# Nanobody design against a DUF1476 protein

A phenylalanine was the only aromatic residue in the helical site on the target, a DUF1476 domain-containing protein from Rhizobiaceae. All structures and binding outcomes here were predicted computationally, not measured.

Target sequence: MNALKLRANAHEIGYALDEKNQFLASARRNKRLGQWAGEMLGKSDVDAYADAVVLSGLERHNGEFAHIRRDFDSAGVGVSDEDIHSQMSNMLRDVLLEMRKV

Starting nanobody: QVQLQESGGGLVQAGGSLRLSCAASGSTDNIYMMGWYRQAPGKLRELVAAIIFDELPVYADSVKGRFTISRDNAKNTVYLQMNSLKAEDTAVYYCNARRNHRGKKYTYWGQGTQVTVSS

Predicted structure:
Amino acid sequence: MNALKLRANAHEIGYALDEKNQFLASARRNKRLGQWAGEMLGKSDVDAYADAVVLSGLERHNGEFAHIRRDFDSAGVGVSDEDIHSQMSNMLRDVLLEMRKV
Amino acid sequence: QVQLQESGGGLVQAGGSLRLSCAASGSTDNIYMMGWYRQAPGKLRELVAAIIFDELPVYADSVKGRFTISRDNAKNTVYLQMNSLKAEDTAVYYCNARRNHRGKKYTYWGQGTQVTVSS
Repeated sequence: MNALKLRANAHEIGYALDEKNQFLASARRNKRLGQWAGEMLGKSDVDAYADAVVLSGLERHNGEFAHIRRDFDSAGVGVSDEDIHSQMSNMLRDVLLEMRKV
Repeated sequence: QVQLQESGGGLVQAGGSLRLSCAASGSTDNIYMMGWYRQAPGKLRELVAAIIFDELPVYADSVKGRFTISRDNAKNTVYLQMNSLKAEDTAVYYCNARRNHRGKKYTYWGQGTQVTVSS
């Protein structure tokens, strides 16, 4: 995930991030993203699918996006790149708001 | 440079429990993930469980609800509590650690510990 985008979103809600929390926010966002994508794909265990998406994001830059894009294409799920990025942005904001309350 | 040392493997009857440990030493700053993979003969190495820092665990579907991963950041040690073991859990279990240093990501592996579940 792009660290500049993460910091911009945190600044919008008045939340300062250290490096540990940047990794956690990204991973928590990717868990939600994978849950959403798993549901769109009709996965029987959405949480297991989401964990795989989290790991893909940890393996390489934009790995979470690439993982979901590949599976949507293979399954014929007609979700655009723009819609995926919109989900990612919304989920990141939600994650940051929840982390700020802690 | 990170060195990983596994312990806790062995022989156990089906339905039993084992607890694996893996201690990291060396350059342990910014280890953002520790976890366990396993490999049975003739199969590919597969994720079992991993934990991001000491907060966010992830599990393979096949072990969810039976295995619990935890991490003690002060000791740089990850644990895998394995309950309700099945014959299909038999494998060599490898500790894994992933470190981010100055934007470069590094992956380290332990030597592995055998877990054998008898019927």

Numbering is sequential along each chain, with no antibody scheme, and residues belong to the nanobody unless marked as the target's. In the starting design, the first lead, Y32, F53 and N100 gathered around that phenylalanine, target F23.

## 1. I52P and R98K

Should I52P and R98K be made, the prediction ran, recognition would deteriorate sharply. I52 in CDR2 had rested on target L58, and R98 in CDR3 had formed a salt bridge with target E59. No reliable pose emerged. Proline may have distorted CDR2, but neither mutation was isolated.

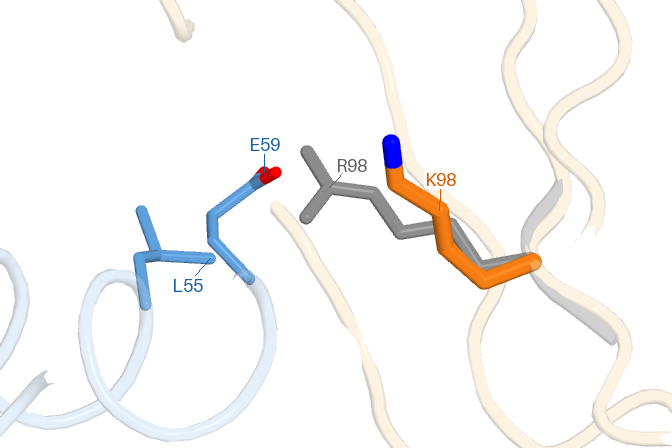
R98K laid onto the earlier pose, with the old side chain gray, the new one orange, and target L55 and E59 blue. Here and below, any dashes link polar atoms that lie close in one sampled model; the text follows the consensus of the predictions, so the two can differ.

## 2. Y59N and N100Y

All told, the Y59N, N100Y design was predicted to bind much like the current lead. N59 lost the backbone hydrogen bond to target D51, while the larger Y100 reached target E19 as well as F23. Loss and gain may have cancelled, and neither mutation was kept.

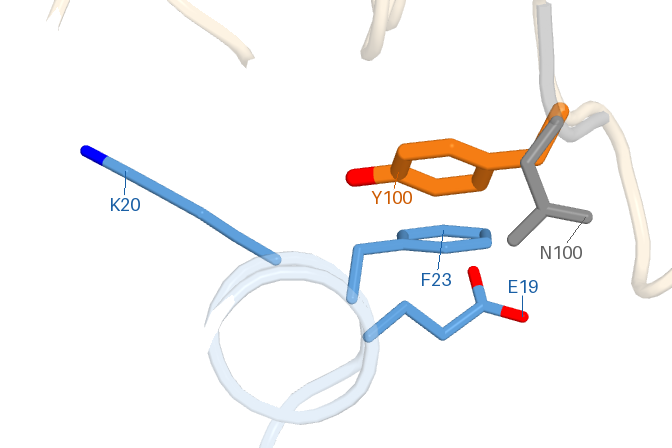
N100Y near target E19, K20 and F23, with the old binder laid onto the new pose.

## 3. I52L and Y59H

On this prediction, I52L with Y59H made binding no different. Leucine preserved the hydrophobic contact with target L58, as might be expected of an isomer, while H59 only grazed target D51 and L55. The starting design remained the lead.

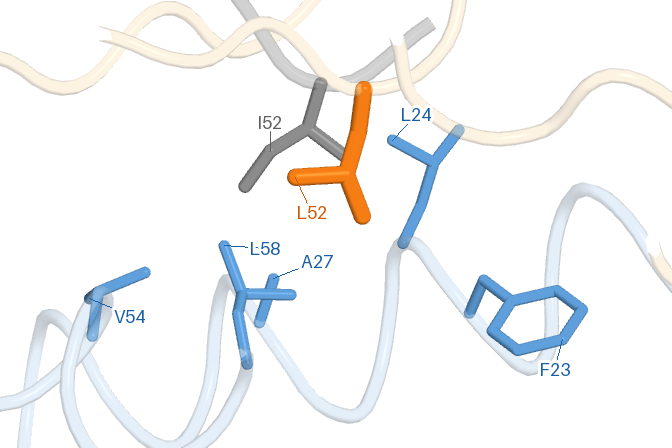
I52L among target F23, L24, A27, V54 and L58.

## 4. V58A and H101N

For V58A with H101N, the computed consequence was far stronger binding, and this design became the current lead. A58 in CDR2 kept valine's contacts with target D51, V54 and L55, while position 101 had no steady contact before or after. Framework Y37 and L47 now reached target E59, and I52 met target F23. The smaller alanine may have let the nanobody settle closer, although the two mutations were never separated.

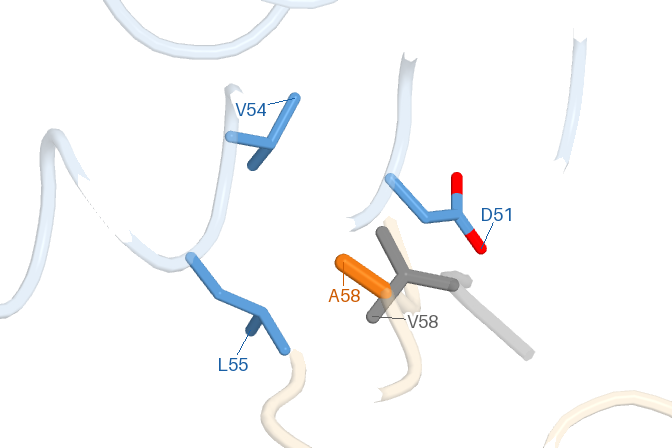
V58A against target D51, V54 and L55.

## 5. R98V and R102K

Against the target, the R98V, R102K form was predicted to perform far worse than the current lead. Valine lost both the salt bridge to target E59 and a hydrogen bond to the backbone of target L58. Position 102 had no stable contact either way, so losing the long, charged R98 was the likelier cause.

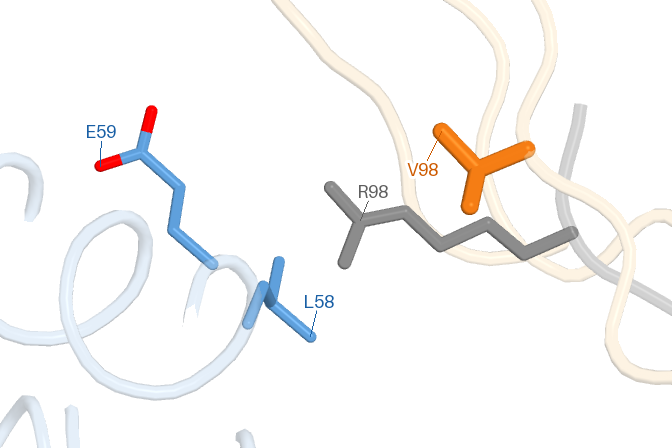
R98V beside target L58 and E59.

## 6. K104L

With K104L, recognition was expected to continue unaltered. Neither side chain at this CDR3 position held a contact with the target, which probably explained why removing the charge mattered little. The lead was unchanged.

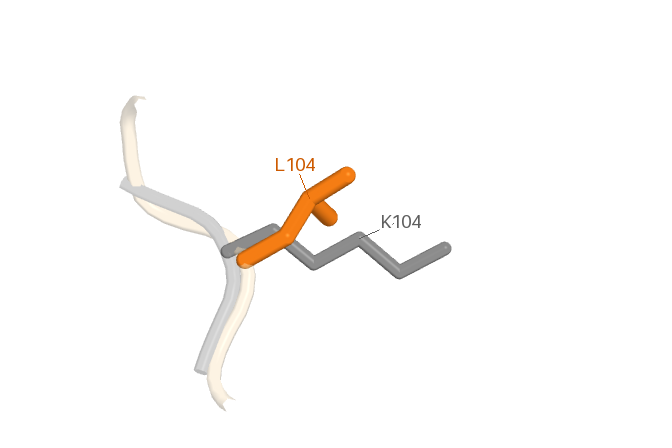
K104L, with no target residue close enough to draw.

## 7. K105R

Overall, the K105R design bound no differently in the prediction and was set aside. K105 in CDR3 had leaned on target F23, whereas arginine only brushed it, suggesting that this contact contributed little.

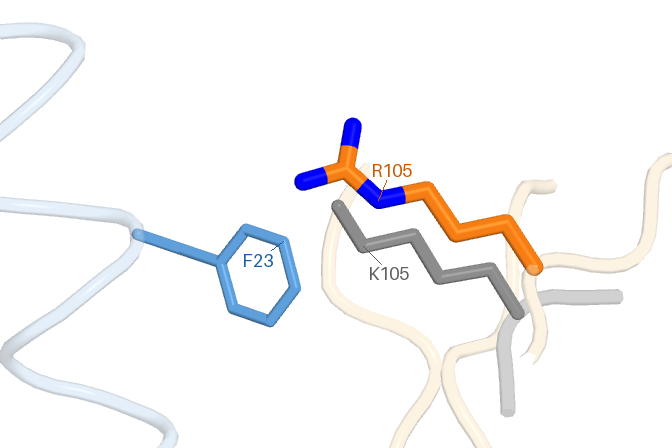
K105R near target F23.

## 8. E55R and A58D

As modelled, E55R with A58D made binding far weaker. E55 in CDR2 had paired with target K20 and R28, and A58 had sat against target D51, V54 and L55. The design could not be placed with confidence. Each mutation plausibly brought like charges together, and either could have been responsible.

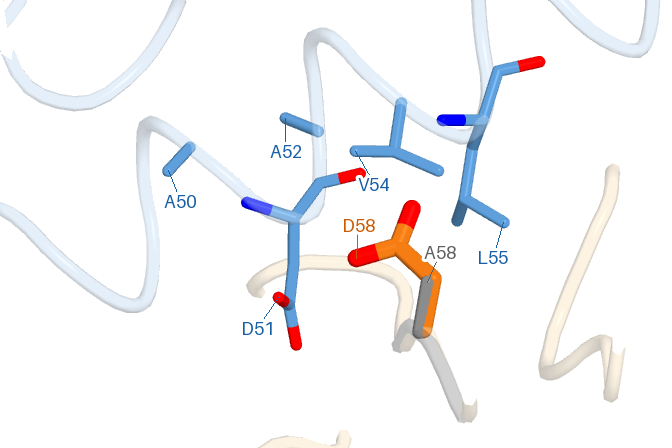
A58D laid onto the earlier pose, near target A50, D51, A52, V54 and L55.

## 9. N100V

The predicted consequence of N100V was that binding held. Asparagine's hydrogen bond to target E19 gave way to valine packing, perhaps an even trade. Position 100 still touched target F23, though F53 no longer did. The lead stayed as it was.

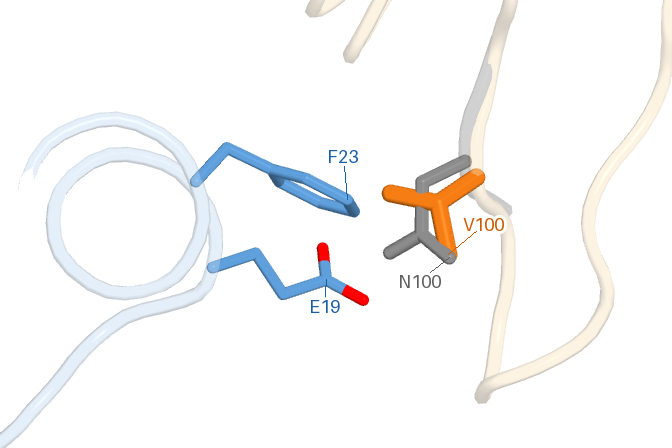
N100V beside target E19 and F23.

## 10. Y32W

The Y32W form outperformed the current lead in predicted binding and replaced it. Tyrosine in CDR1 had touched only target F23, whereas tryptophan spanned target F23 and L58. Its larger ring system probably joined them into one hydrophobic patch, outweighing the contacts lost between I52 and target L58 and between K105 and target F23.

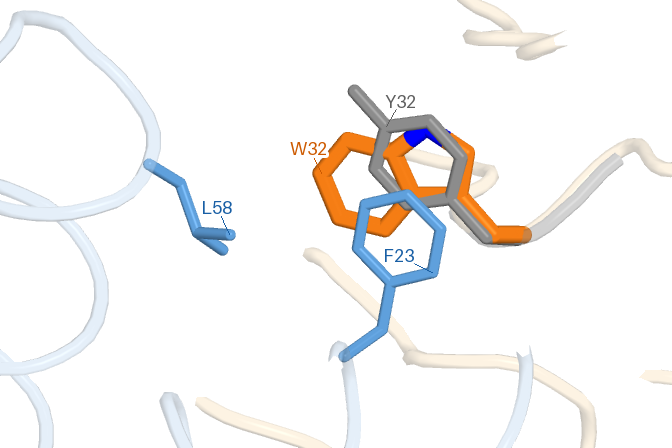
Y32W with target F23 and L58.

## 11. W32K

Should W32K be made, recognition was expected to deteriorate. Lysine still lay against target F23 but not L58, which I52 picked up again, and N100 lost target F23. A thin, charged chain seemed a poor substitute for a broad ring, and W32 stayed.

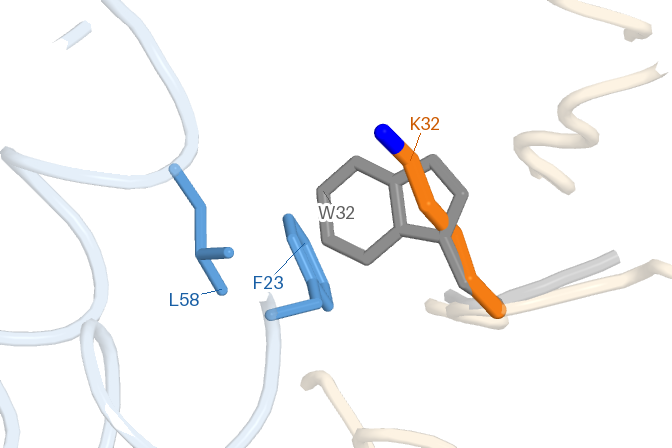
W32K with target F23 and L58.

## 12. K105R

All told, K105R on the W32 lead was predicted to bind no differently and was not adopted. Here neither lysine nor arginine touched the target steadily, so the swap apparently had little to disturb.

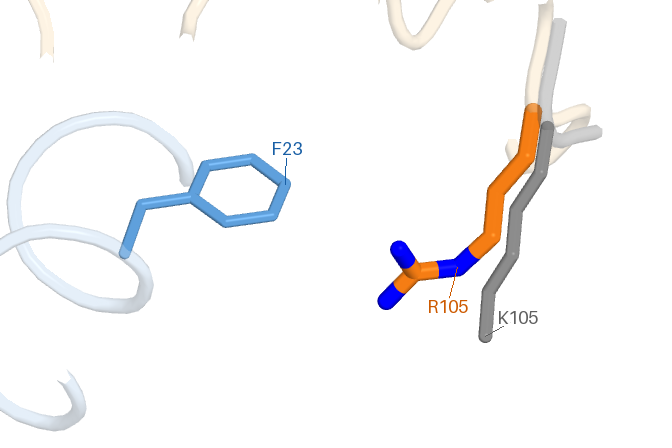
K105R and target F23.

## 13. N100V

On this prediction, N100V left binding by the W32 lead about the same. Valine added target E19 to its contact with target F23, and the R102 backbone hydrogen-bonded to target E19. Possibly offsetting this, F53 left target F23 and E55 lost its salt bridge to target K20. The lead did not change.

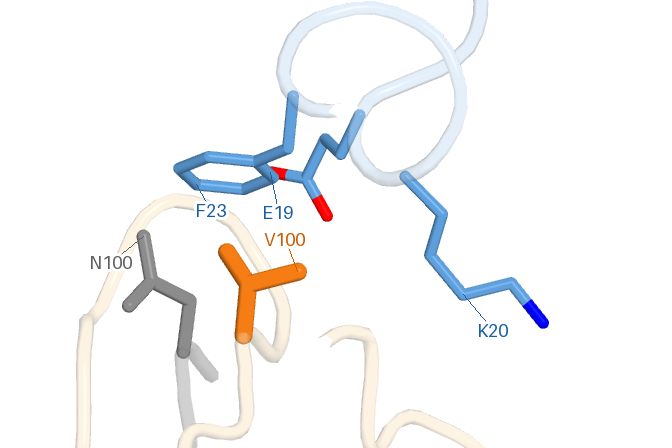
N100V near target E19, K20 and F23.

## 14. W32Y and R98I

For W32Y with R98I, the modelled result was much weaker binding. Tyrosine gave up the contact with target L58, and isoleucine could supply neither of arginine's polar bonds to target L58 and E59. Reversing design 10 presumably cost something, and the size of the drop, as in design 5, also implicated the loss of R98.

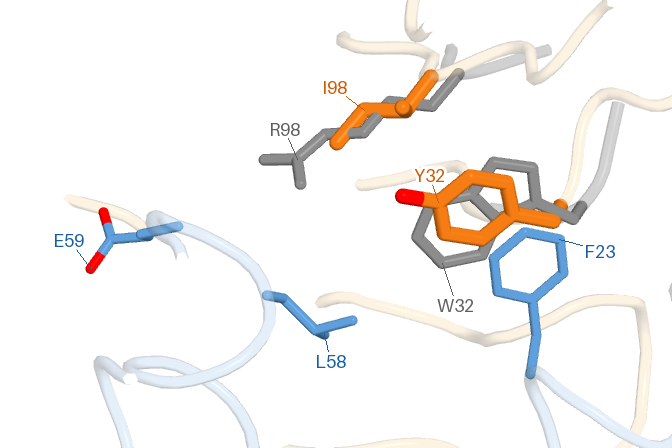
W32Y and R98I around target F23, L58 and E59.

## 15. N100V and R102G

Against the target, the N100V, R102G form was computed to perform on a par with the current lead, which stayed. V100 touched target E19 and F23, and the G102 and G103 backbones hydrogen-bonded to target E19. The same F53 and E55 contacts disappeared as in design 13, perhaps balancing these gains.

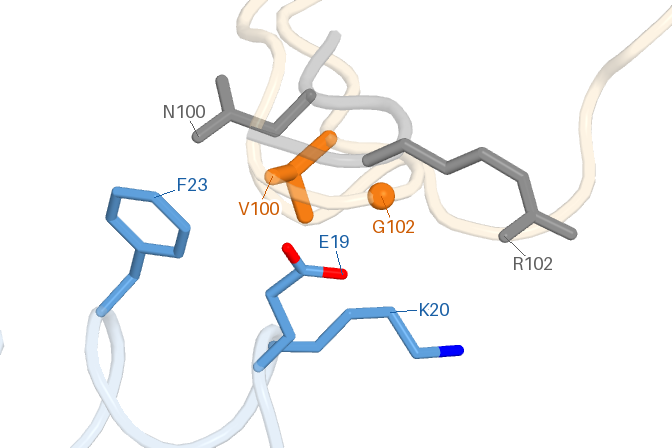
N100V and R102G near target E19, K20 and F23.

## 16. F53L and N100V

With F53L and N100V, recognition was predicted to improve, and both were carried forward. L53 in CDR2 kept target K20 and L24 but not F23, while V100 covered target E19 and F23. Target K20 lost its salt bridge to E55 but gained W32 packing and a hydrogen bond from the D29 backbone. Since N100V alone had been neutral, F53L appeared to make the difference, at least alongside valine. The smaller leucine may have given CDR1 room to approach.

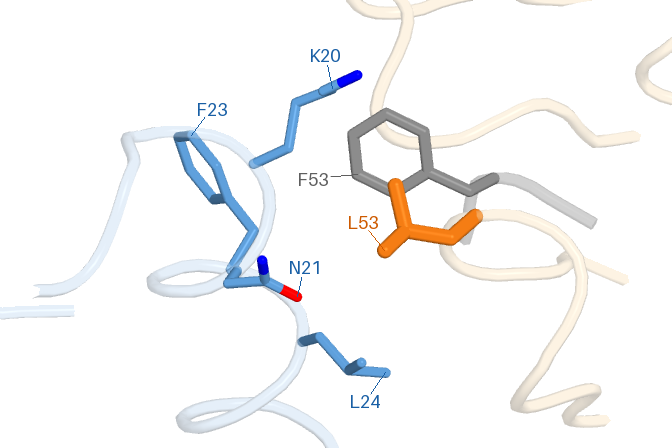
F53L among target K20, N21, F23 and L24.

## 17. I52P and Y59F

Altogether, the I52P, Y59F design was predicted to bind far more weakly. I52 had nestled against target L24, A27 and L58, and no dependable pose remained. Y59 had bonded to target D51 through its backbone, which phenylalanine could also do, so proline was the stronger suspect.

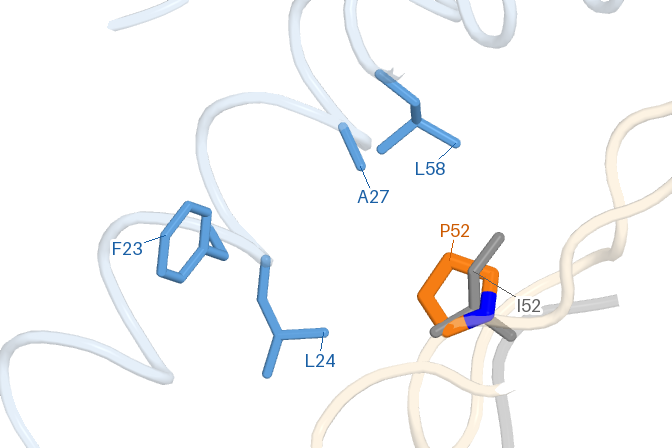
I52P with target F23, L24, A27 and L58.

## The best design

Design 16 was the best overall, carrying Y32W, F53L, V58A, N100V and H101N. Its interface was modelled confidently, and its predicted binding was far better than the starting design's.

Final sequence: QVQLQESGGGLVQAGGSLRLSCAASGSTDNIWMMGWYRQAPGKLRELVAAIILDELPAYADSVKGRFTISRDNAKNTVYLQMNSLKAEDTAVYYCNARRVNRGKKYTYWGQGTQVTVSS

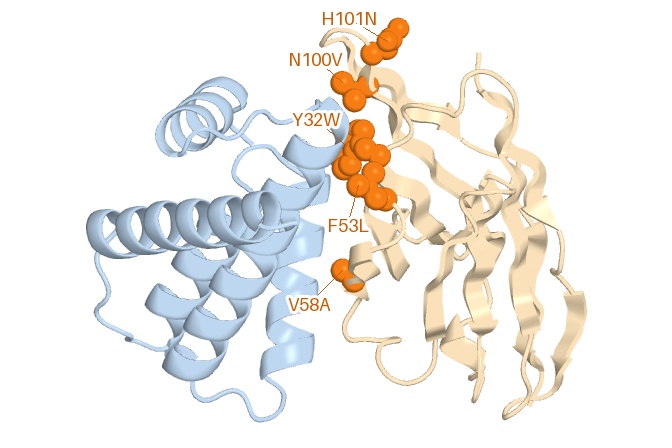
The final complex, with the target pale blue, the binder pale orange and the side chains changed from the start as orange spheres.

## What this target wants

The predictions favored hydrophobic cover for target F23, L24 and L58, with tryptophan at 32, isoleucine at 52 and leucine at 53 alongside valine at 100. They favored a small alanine at 58 against target D51, V54 and L55, though it arrived together with H101N. Complementary charges completed the interface, with R98 facing target E59 and E55 facing target R28. Positions 100, 104 and 105 tolerated the substitutions tried.

The predictions disfavored lysine at 32. They also went against proline at 52, replacing R98, arginine at 55 and aspartate at 58, although each of these was seen only alongside a second mutation.